# Designing an antibody against ribonuclease VapC

The target is the bacterial ribonuclease VapC: MRVLLDTSVIVPALRGQQTLWERLQDVESAYLCVPVLAELLTGALRASNPPEAIAAVRQFASRFPPVLPCDEQTAALYAEIESHLRQQGTPIPVNDLWIAAVARQHHLLLATRDAHYERIPQLQVEVW

The starting antibody Fv, with heavy (H:) and light (L:) chains each numbered sequentially: VH: EVQLVESGPSLVKPSQTLSLTCSVTGDSITGHEENWIRKFPGNKLEFMGYILLKRNIFYKPSLKSRISITRDTSKNQYFLQLNSVTAEDTATYYCARWNLFTEGFFKLTTYWGQGTSVTVSS VL: DIQMTQTTSSLSASLGDGITISCRASQDIFYVLNWYQQKPDGTVKLLIYYARNLASGVPSRFSGSGSGTDYSLTISNLEQEDIATYFCQQIDPLPETFGGGTKLEIK

The predicted pose of the binder on its target:
């Protein structure tokens, strides 16, 4: 299976927890997207030693395929997802909309700790 | 304790394929990065590529047309193939594992094999 | 590819001295730099990761510094066991590249 990693499954690994690596044992490939990288870098800027935290995030990210960008197709999917969730009265954060849109665009299973993604149509989600 | 051991032929003829195995003991290879690095005569080091997952692979561009890195998680092994070798591929070949953050917040640990010397000669 | 330059290929120093080995990158590498020790028997050991962080089990007489394009490894109170070749490595952007190495000899 091919997965897109949400920030919530990555952050514990940056803190030394093994859960991500254990889950990745059965995964064929894993991807990062720009909204996730932005969240990781933002968190690194808040760390007690930001230069070293940024270097760690850069090394981690460099070990995956090129980070998936947001483009015009992503924007169209974002709008579709946001509209659907608004009609249901169940909004999610803006970055999560972008992450979900990237996952749908590339037909990736979204690996996350956040169950709120499960409400998104045409998105495969595993809660890790 | 994690240990890496390189194995394979010490002599390969020009134009043939160099095939090396990295055997890992003391921990599973799944979820961990494995790198192939070589040291030329004259002590210059060159990163060749890495594998993290079955298809999370990077090859140094200058080698990309002739390198392959794979793994077998059931055997806890990694494999390097280098096609169409020349005398310029004579080197000591290392496999190395990088444990990202396993010992704490933003910490890096590395494990290296002892290296295996490969000569490419007629 | 990023070129990593260690302008000093060999050094001689006395026991108890301090030395500094420089490593320059062809562009900013944002602390994504490691230092390695290779002993004469060929064994390789991580000394410093992400420019400034001491690796597990490495004596505190080793330290790393620098930013941008210019990085340094400092060894204080040199001991006989420090006879080795020292390499810097940048890790991002790919491909990873190594400096040419600095061979340290103790008089």
């Amino acid at each position: 299976m091919r997965v897109l990693l949400d920030t919530s499954v990555i952050v514990p690994a940056l803190r030394g927890q093994q859960t991500l690596w254990e889950r990745l044992q059965d995964v064929e490939s894993a991807y990062l997207c720009v909204p996730v990288l932005a969240e990781l870098l933002t968190g690194a800027l808040r760390a007690s030693n930001p230069p070293e935290a940024i270097a760690a995030v850069r090394q981690f990210a460099s070990r995956f395929p090129p980070v998936l960008p947001c483009d015009e197709q992503t924007a169209a999917l974002y709008a579709e997802i946001e509209s659907h969730l608004r009609q249901q009265g169940t909004p999610i954060p803006v970055n999560d909309l972008w992450i979900a849109a990237v996952a749908r665009q590339h037909h990736l299973l979204l690996a996350t700790r956040d169950a709120h993604y499960e409400r998104i149509p045409q998105l495969q989600v595993e809660v890790w | 304790e994690v240990q890496l051991v390189e194995s394979g032929p010490s002599l390969v003829k020009p134009s043939q394929t160099l095939s090396l195995t990295c055997s890992v003991t003391g921990d599973s290879i799944t979820g961990h990065e494995e790198n192939w690095i070589r040291k030329f005569p004259g002590n210059k080091l060159e990163f060749m590529g890495y594998i993290l997952l079955k298809r999370n692979i990077f090859y140094k561009p200058s080698l990309k047309s002739r390198i392959s890195i794979t793994r077998d998680t059931s055997k806890n092994q990694y494999f390097l193939q280098l096609n169409s070798v020349t005398a310029e591929d004579t080197a000591t070949y290392y496999c190395a594992r990088w444990n990202l953050f396993t010992e704490g917040f933003f910490k890096l640990t590395t494990y290296w094999g002892q290296g295996t010397s490969v000569t490419v000669s007629s | 590819d990023i070129q990593m330059t260690q302008t000093t290929s060999s050094l001689s120093a006395s026991l108890g001295d301090g030395i500094t080995i420089s490593c320059r990158a062809s562009q900013d590498i944002f602390y994504v730099l490691n230092w390695y020790q290779q002993k004469p028997d060929g064994t390789v050991k991580l000394l410093i990761y992400y420019a400034r962080n001491l690796a597990s089990g490495v004596p505190s007489r080793f330290s790393g510094s620098g930013s941008g394009t210019d990085y340094s490894l400092t060894i204080s109170n040199l001991e006989q066991e420090d006879i080795a070749t020292y390499f810097c490595q940048q890790i991002d952007p790919l491909p990873e590249t190594f400096g040419g190495g600095t061979k340290l000899e103790i008089k």

All structures and changes in binding described here come from prediction, not measurement.

## The heavy-chain loops and their light-chain neighbors

The first design, H:N56->I in CDR-H2, comes out ahead of the starting antibody in the prediction. The asparagine hydrogen-bonds to the backbone of the target's A30, whereas isoleucine lies against target F64. Nearby, H:L53 gains contact with W21, although H:L52 leaves F64. A hydrophobic side chain plausibly suits this aromatic neighborhood better than an amide does, and the design becomes the baseline.

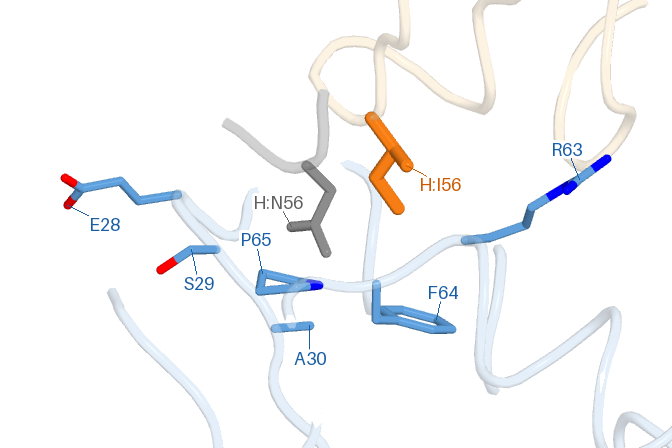
H:N56->I near target A30, R63 and F64, with the old side chain gray, the new one orange and target residues blue. Here and below, any dashes link polar atoms that lie close in one sampled model; the description keeps to bonds found in a majority of the models.

H:F106->I, in CDR-H3, comes out far behind the baseline in the prediction. The phenylalanine rests on L14, E52, A53 and A56, and its backbone hydrogen-bonds to that of L14. Isoleucine keeps only the E52 contact. Because it branches at the beta carbon, it may crowd the main chain where the loop meets L14.

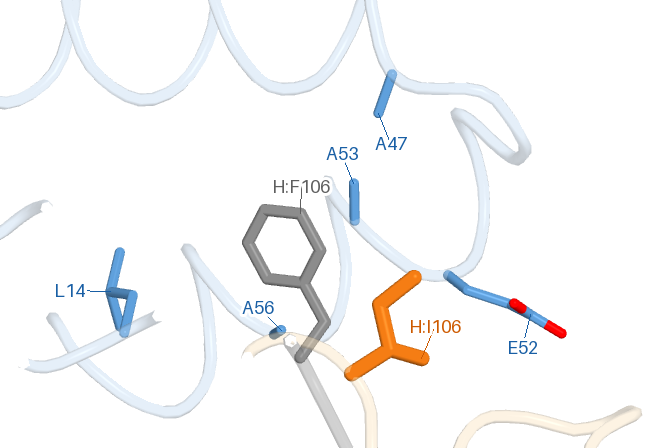
H:F106->I with target L14, E52, A53 and A56.

With H:L53->V/L:F30->Y, the prediction is about level with the baseline. Valine still touches W21 and L24 and adds Q25, while tyrosine lies against R58 as phenylalanine does. Both mutations preserve the character of the side chain, which probably explains the tolerance. Neither is carried forward.

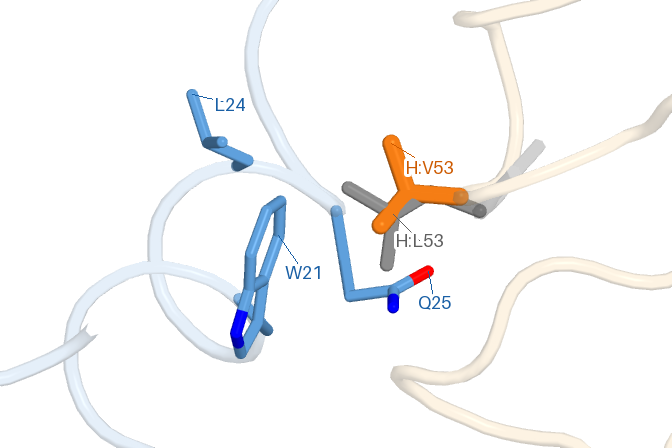
H:L53->V with target W21, L24 and Q25.

H:F106->A also leaves predicted binding essentially unchanged, and is not adopted. Alanine gives up the packing on L14, A53 and A56, but retains the E52 contact and the backbone hydrogen bond to L14, while H:F105 picks up A53. Set beside isoleucine, this suggests that preserving the loop's main-chain contact matters more than hydrophobic bulk.

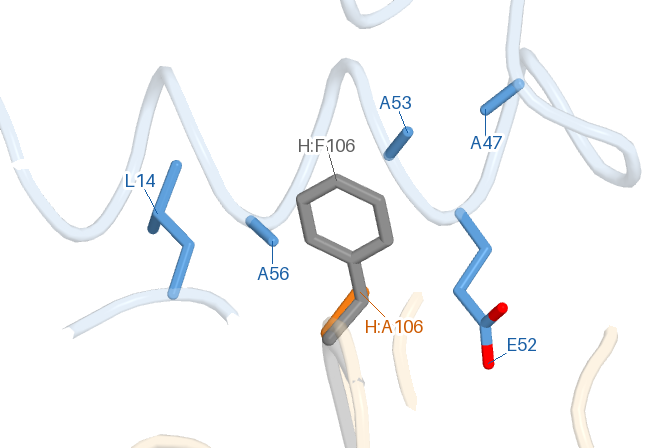
H:F106->A with target L14, E52, A53 and A56.

In CDR-L2, L:Y50->L falls behind in the prediction. Tyrosine lies along the target helix at E52, A55, A56 and Q59, and hydrogen-bonds to Q59. Leucine covers much of the same surface but loses E52 and cannot make that bond. The broad ring and its hydroxyl seem a better match for this partly polar patch, though heavy-chain contacts shift as well.

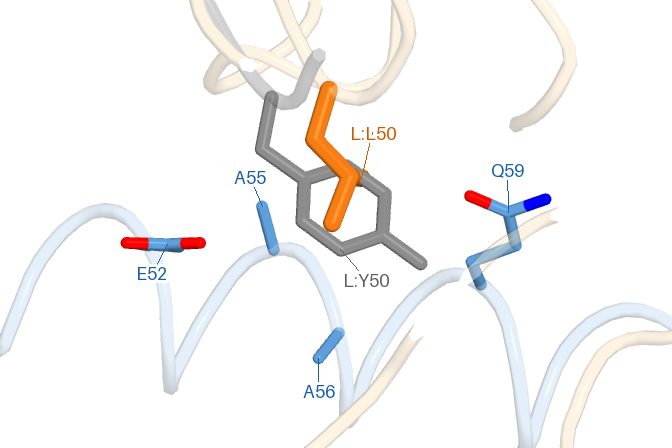
L:Y50->L with target E52, A55, A56 and Q59.

The CDR-H3 pair H:W98->T/H:F101->L comes out neither ahead nor behind in the prediction, so the baseline stands. The tryptophan only grazes Q59, and threonine makes no lasting contact. H:L101 leaves the phenylalanine's site on L14, A56 and F60 to rest on W21, with a backbone hydrogen bond to Q18. Meanwhile H:F105 takes over the L14 backbone bond from H:F106. The loop apparently has another, comparably good way to sit.

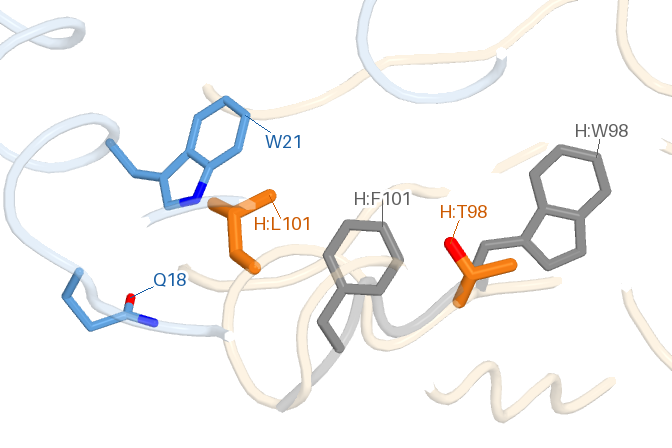
H:W98->T/H:F101->L near target Q18 and W21, with the old binder laid onto the new pose.

L:R52->K makes no real difference to the prediction and is left aside. Arginine merely brushes P51, and lysine has no persistent partner on the target. A swap that conserves charge at the rim of the interface has little to disturb.

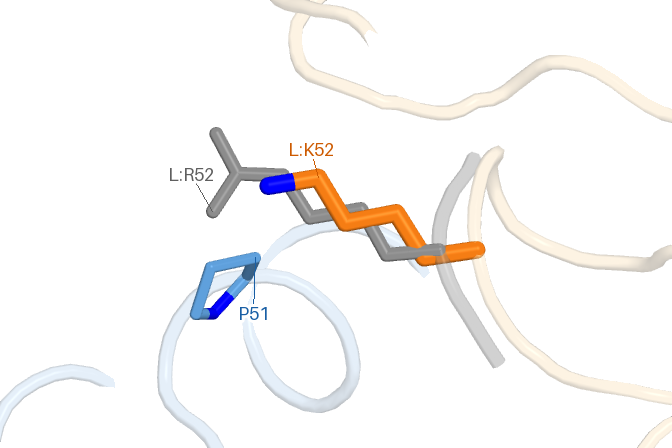
L:R52->K beside target P51.

Back in CDR-H3, H:F106->K comes out behind in the prediction. Lysine holds none of the phenylalanine's contacts, including the backbone bond to L14, and H:F105 loses R15. It forms no salt bridge with E52 either. A flexible, charged side chain probably fits poorly against the leucine and alanines of this patch.

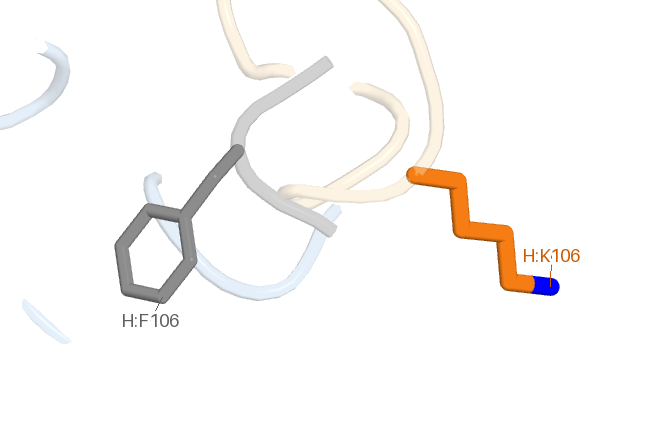
H:F106->K, with the old binder laid onto the new pose and no target residue close enough to draw.

The prediction puts H:F101->H behind the baseline. Phenylalanine packs against L14, A56 and F60, while histidine just skims G16, and H:F106 loses its backbone bond to L14. The more polar ring seems to abandon the hydrophobic site without finding the alternative on W21 seen in the leucine design.

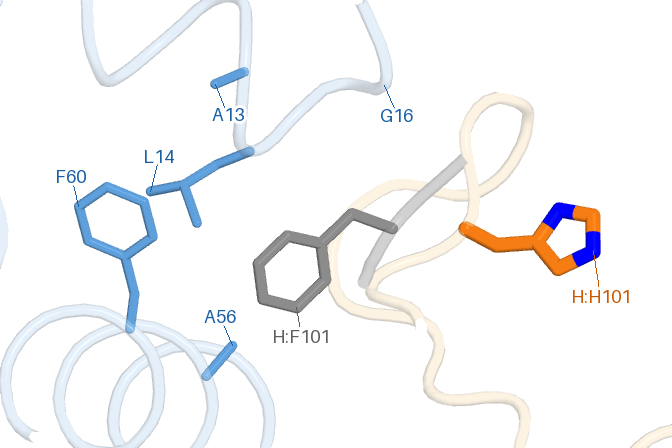
H:F101->H with target L14, G16, A56 and F60.

## The light chain along the target helix

L:F30->Q, in CDR-L1, comes out behind in the prediction. Glutamine stays against R58 and even adds a hydrogen bond to it. Since the design with tyrosine here held level, the likely loss is the aromatic face, which can pair favorably with arginine. An exposed hydrogen bond competes with water and may be poor compensation.

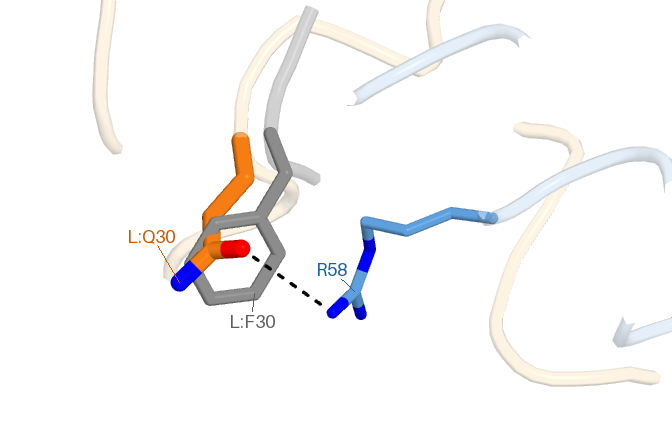
L:F30->Q beside target R58.

In CDR-L3, L:I91->E comes out ahead in the prediction. Isoleucine packs against Q59 and reaches R63 through a backbone hydrogen bond. Glutamate hydrogen-bonds to Q59, makes a backbone hydrogen bond with S62 and forms a salt bridge with R63. An acid answers the amide and guanidinium groups here as a hydrocarbon cannot, which probably accounts for the gain. L:Y31 also picks up I54, and this design is the new baseline.

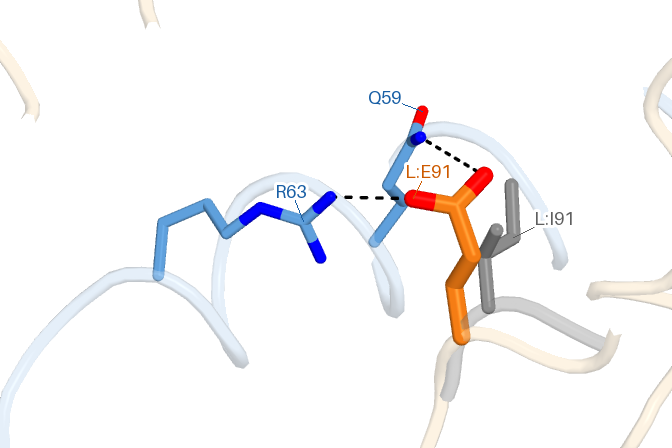
L:I91->E with target Q59 and R63.

L:Y31->N lands far behind that baseline in the prediction. Tyrosine covers P51 and I54 near the start of the helix, whereas asparagine makes only glancing contact with P51 and A55. Some heavy-chain packing disappears too. A small amide presumably cannot replace a ring on this nonpolar surface, and the loss may loosen the wider interface.

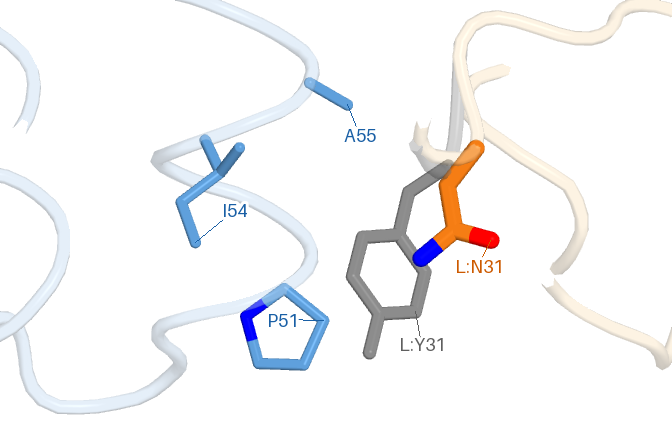
L:Y31->N with target P51, I54 and A55.

## Across both chains

H:L52->V/L:N53->Y comes out far behind in the prediction. In the baseline, H:L52 rests against R63 and L:N53 against E52. The mutated antibody cannot be placed on the target with confidence, so there are no new contacts to interpret, and the loss cannot be assigned to either mutation.

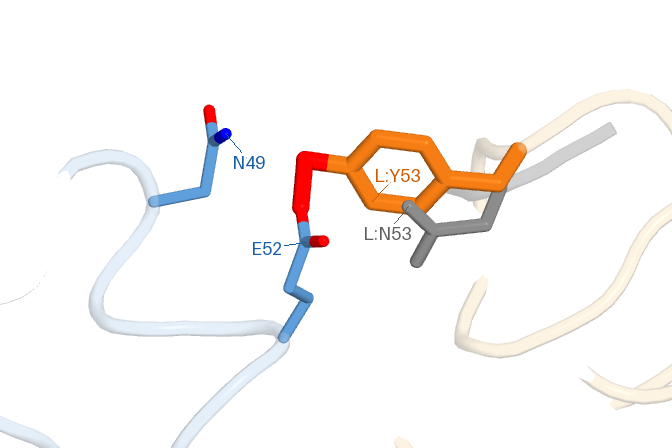
L:N53->Y near target N49 and E52.

For H:T102->I/L:D92->E, the prediction is also far behind the baseline. H:T102 touches Q18, while isoleucine moves to L14, packing on it and bonding to its backbone. L:D92 forms a salt bridge with R58 and touches S62, but the longer glutamate only leans on R58. H:K54 also loses its salt bridge with D26. The broken charge pairs may be costly, but the two mutations cannot be judged separately.

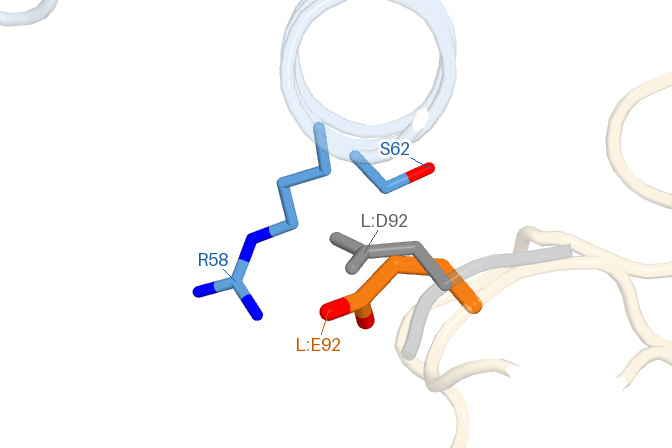
L:D92->E with target R58 and S62.

H:G31->N/H:F101->V comes out ahead in the prediction and becomes the baseline. In CDR-H1, asparagine only brushes Q25, as glycine does. Valine leaves the phenylalanine's site on A13, L14, A56 and F60, packs on W21 and makes a backbone hydrogen bond to Q18. H:F105 now packs on L14 and W21 and bonds to the L14 backbone. This echoes the arrangement with leucine at H:101, which only broke even. The repacked loop may contribute, but the accompanying mutations and baselines differ, so valine alone cannot be credited.

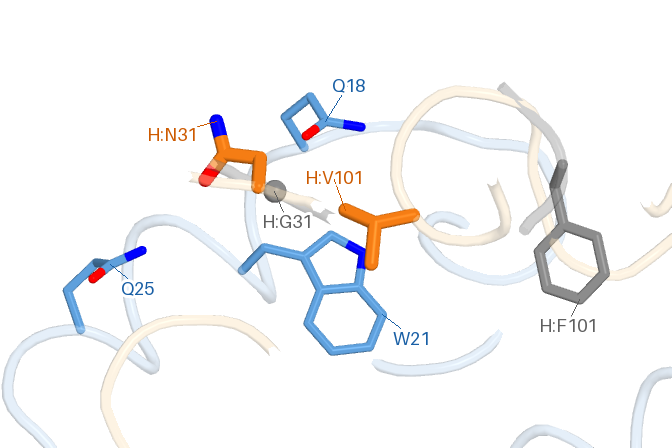
H:G31->N/H:F101->V near target Q18, W21 and Q25, with the old binder laid onto the new pose.

On this baseline, H:F106->V comes out behind in the prediction. Phenylalanine spans L14, R15, E52, A53 and A56, while valine scarcely reaches E52. The backbone bonds from H:V101 to Q18 and from H:F105 to L14 both disappear. Alanine was tolerated on an earlier baseline, so size alone is an unlikely explanation. As with isoleucine, beta branching may unsettle the loop.

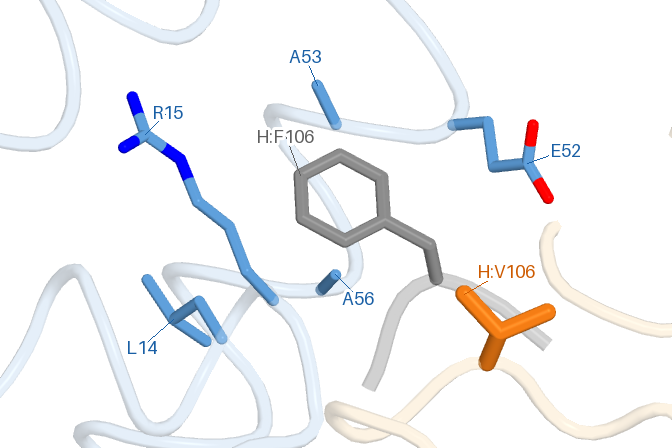
H:F106->V with target L14, R15, E52, A53 and A56.

L:E91->D ends up roughly even with the baseline in the prediction, and glutamate stays. The shorter aspartate keeps the salt bridge to R63 but loses both the hydrogen bond and the packing with Q59. This suggests that the charge pair is the main benefit of an acid here.

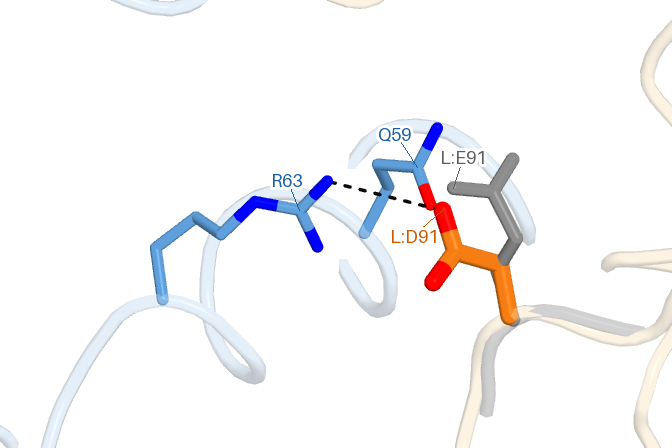
L:E91->D with target Q59 and R63.

## The whole interface

The best design carries H:G31->N/H:N56->I/H:F101->V/L:I91->E. It comes out far ahead of the starting antibody in the prediction, with a confidently modelled interface.

Its sequence is: VH: EVQLVESGPSLVKPSQTLSLTCSVTGDSITNHEENWIRKFPGNKLEFMGYILLKRIIFYKPSLKSRISITRDTSKNQYFLQLNSVTAEDTATYYCARWNLVTEGFFKLTTYWGQGTSVTVSS VL: DIQMTQTTSSLSASLGDGITISCRASQDIFYVLNWYQQKPDGTVKLLIYYARNLASGVPSRFSGSGSGTDYSLTISNLEQEDIATYFCQQEDPLPETFGGGTKLEIK

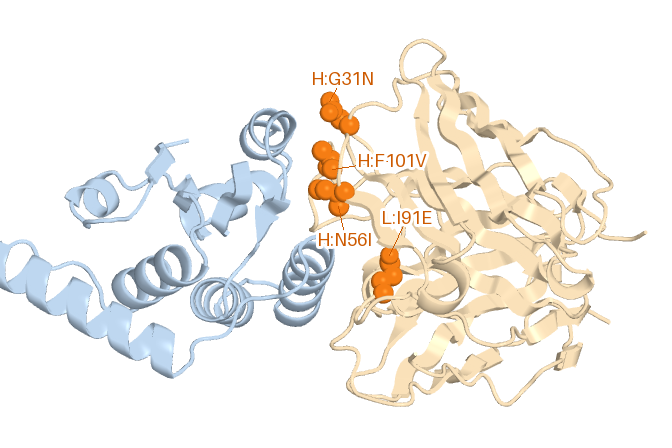
The final complex, with the target pale blue, the binder pale orange and the side chains that differ from the start as orange spheres.

The predictions favor a binder that meets the target's arginines with acids and covers its nonpolar patches with rings. R63 pairs with H:E33 and an acid at L:91, either glutamate or aspartate, while H:Y50 and H:L52 pack against it. R58 pairs with L:D92 and appears to prefer an aromatic neighbor at L:30. Along the same helix, tyrosine is favored at L:31, over P51 and I54, and at L:50, over A55, A56 and Q59.

CDR-H3 carries the hydrophobic part of the site. H:F105 lies against L14, W21, A56 and F60, H:F106 extends toward E52 and A53, and a nonpolar side chain at H:101 rests on W21. A backbone hydrogen bond from this loop to L14 looks worth preserving, though it is not sufficient by itself. Isoleucine is favored over asparagine at H:56, even though its F64 contact is not evident in the final model.

The predictions argue against beta-branched residues or lysine at H:106, histidine at H:101, leucine at L:50, and amides in place of the rings at L:30 and L:31. They also call for caution with H:L52->V/L:N53->Y and H:T102->I/L:D92->E, whose large losses are known only as pairs.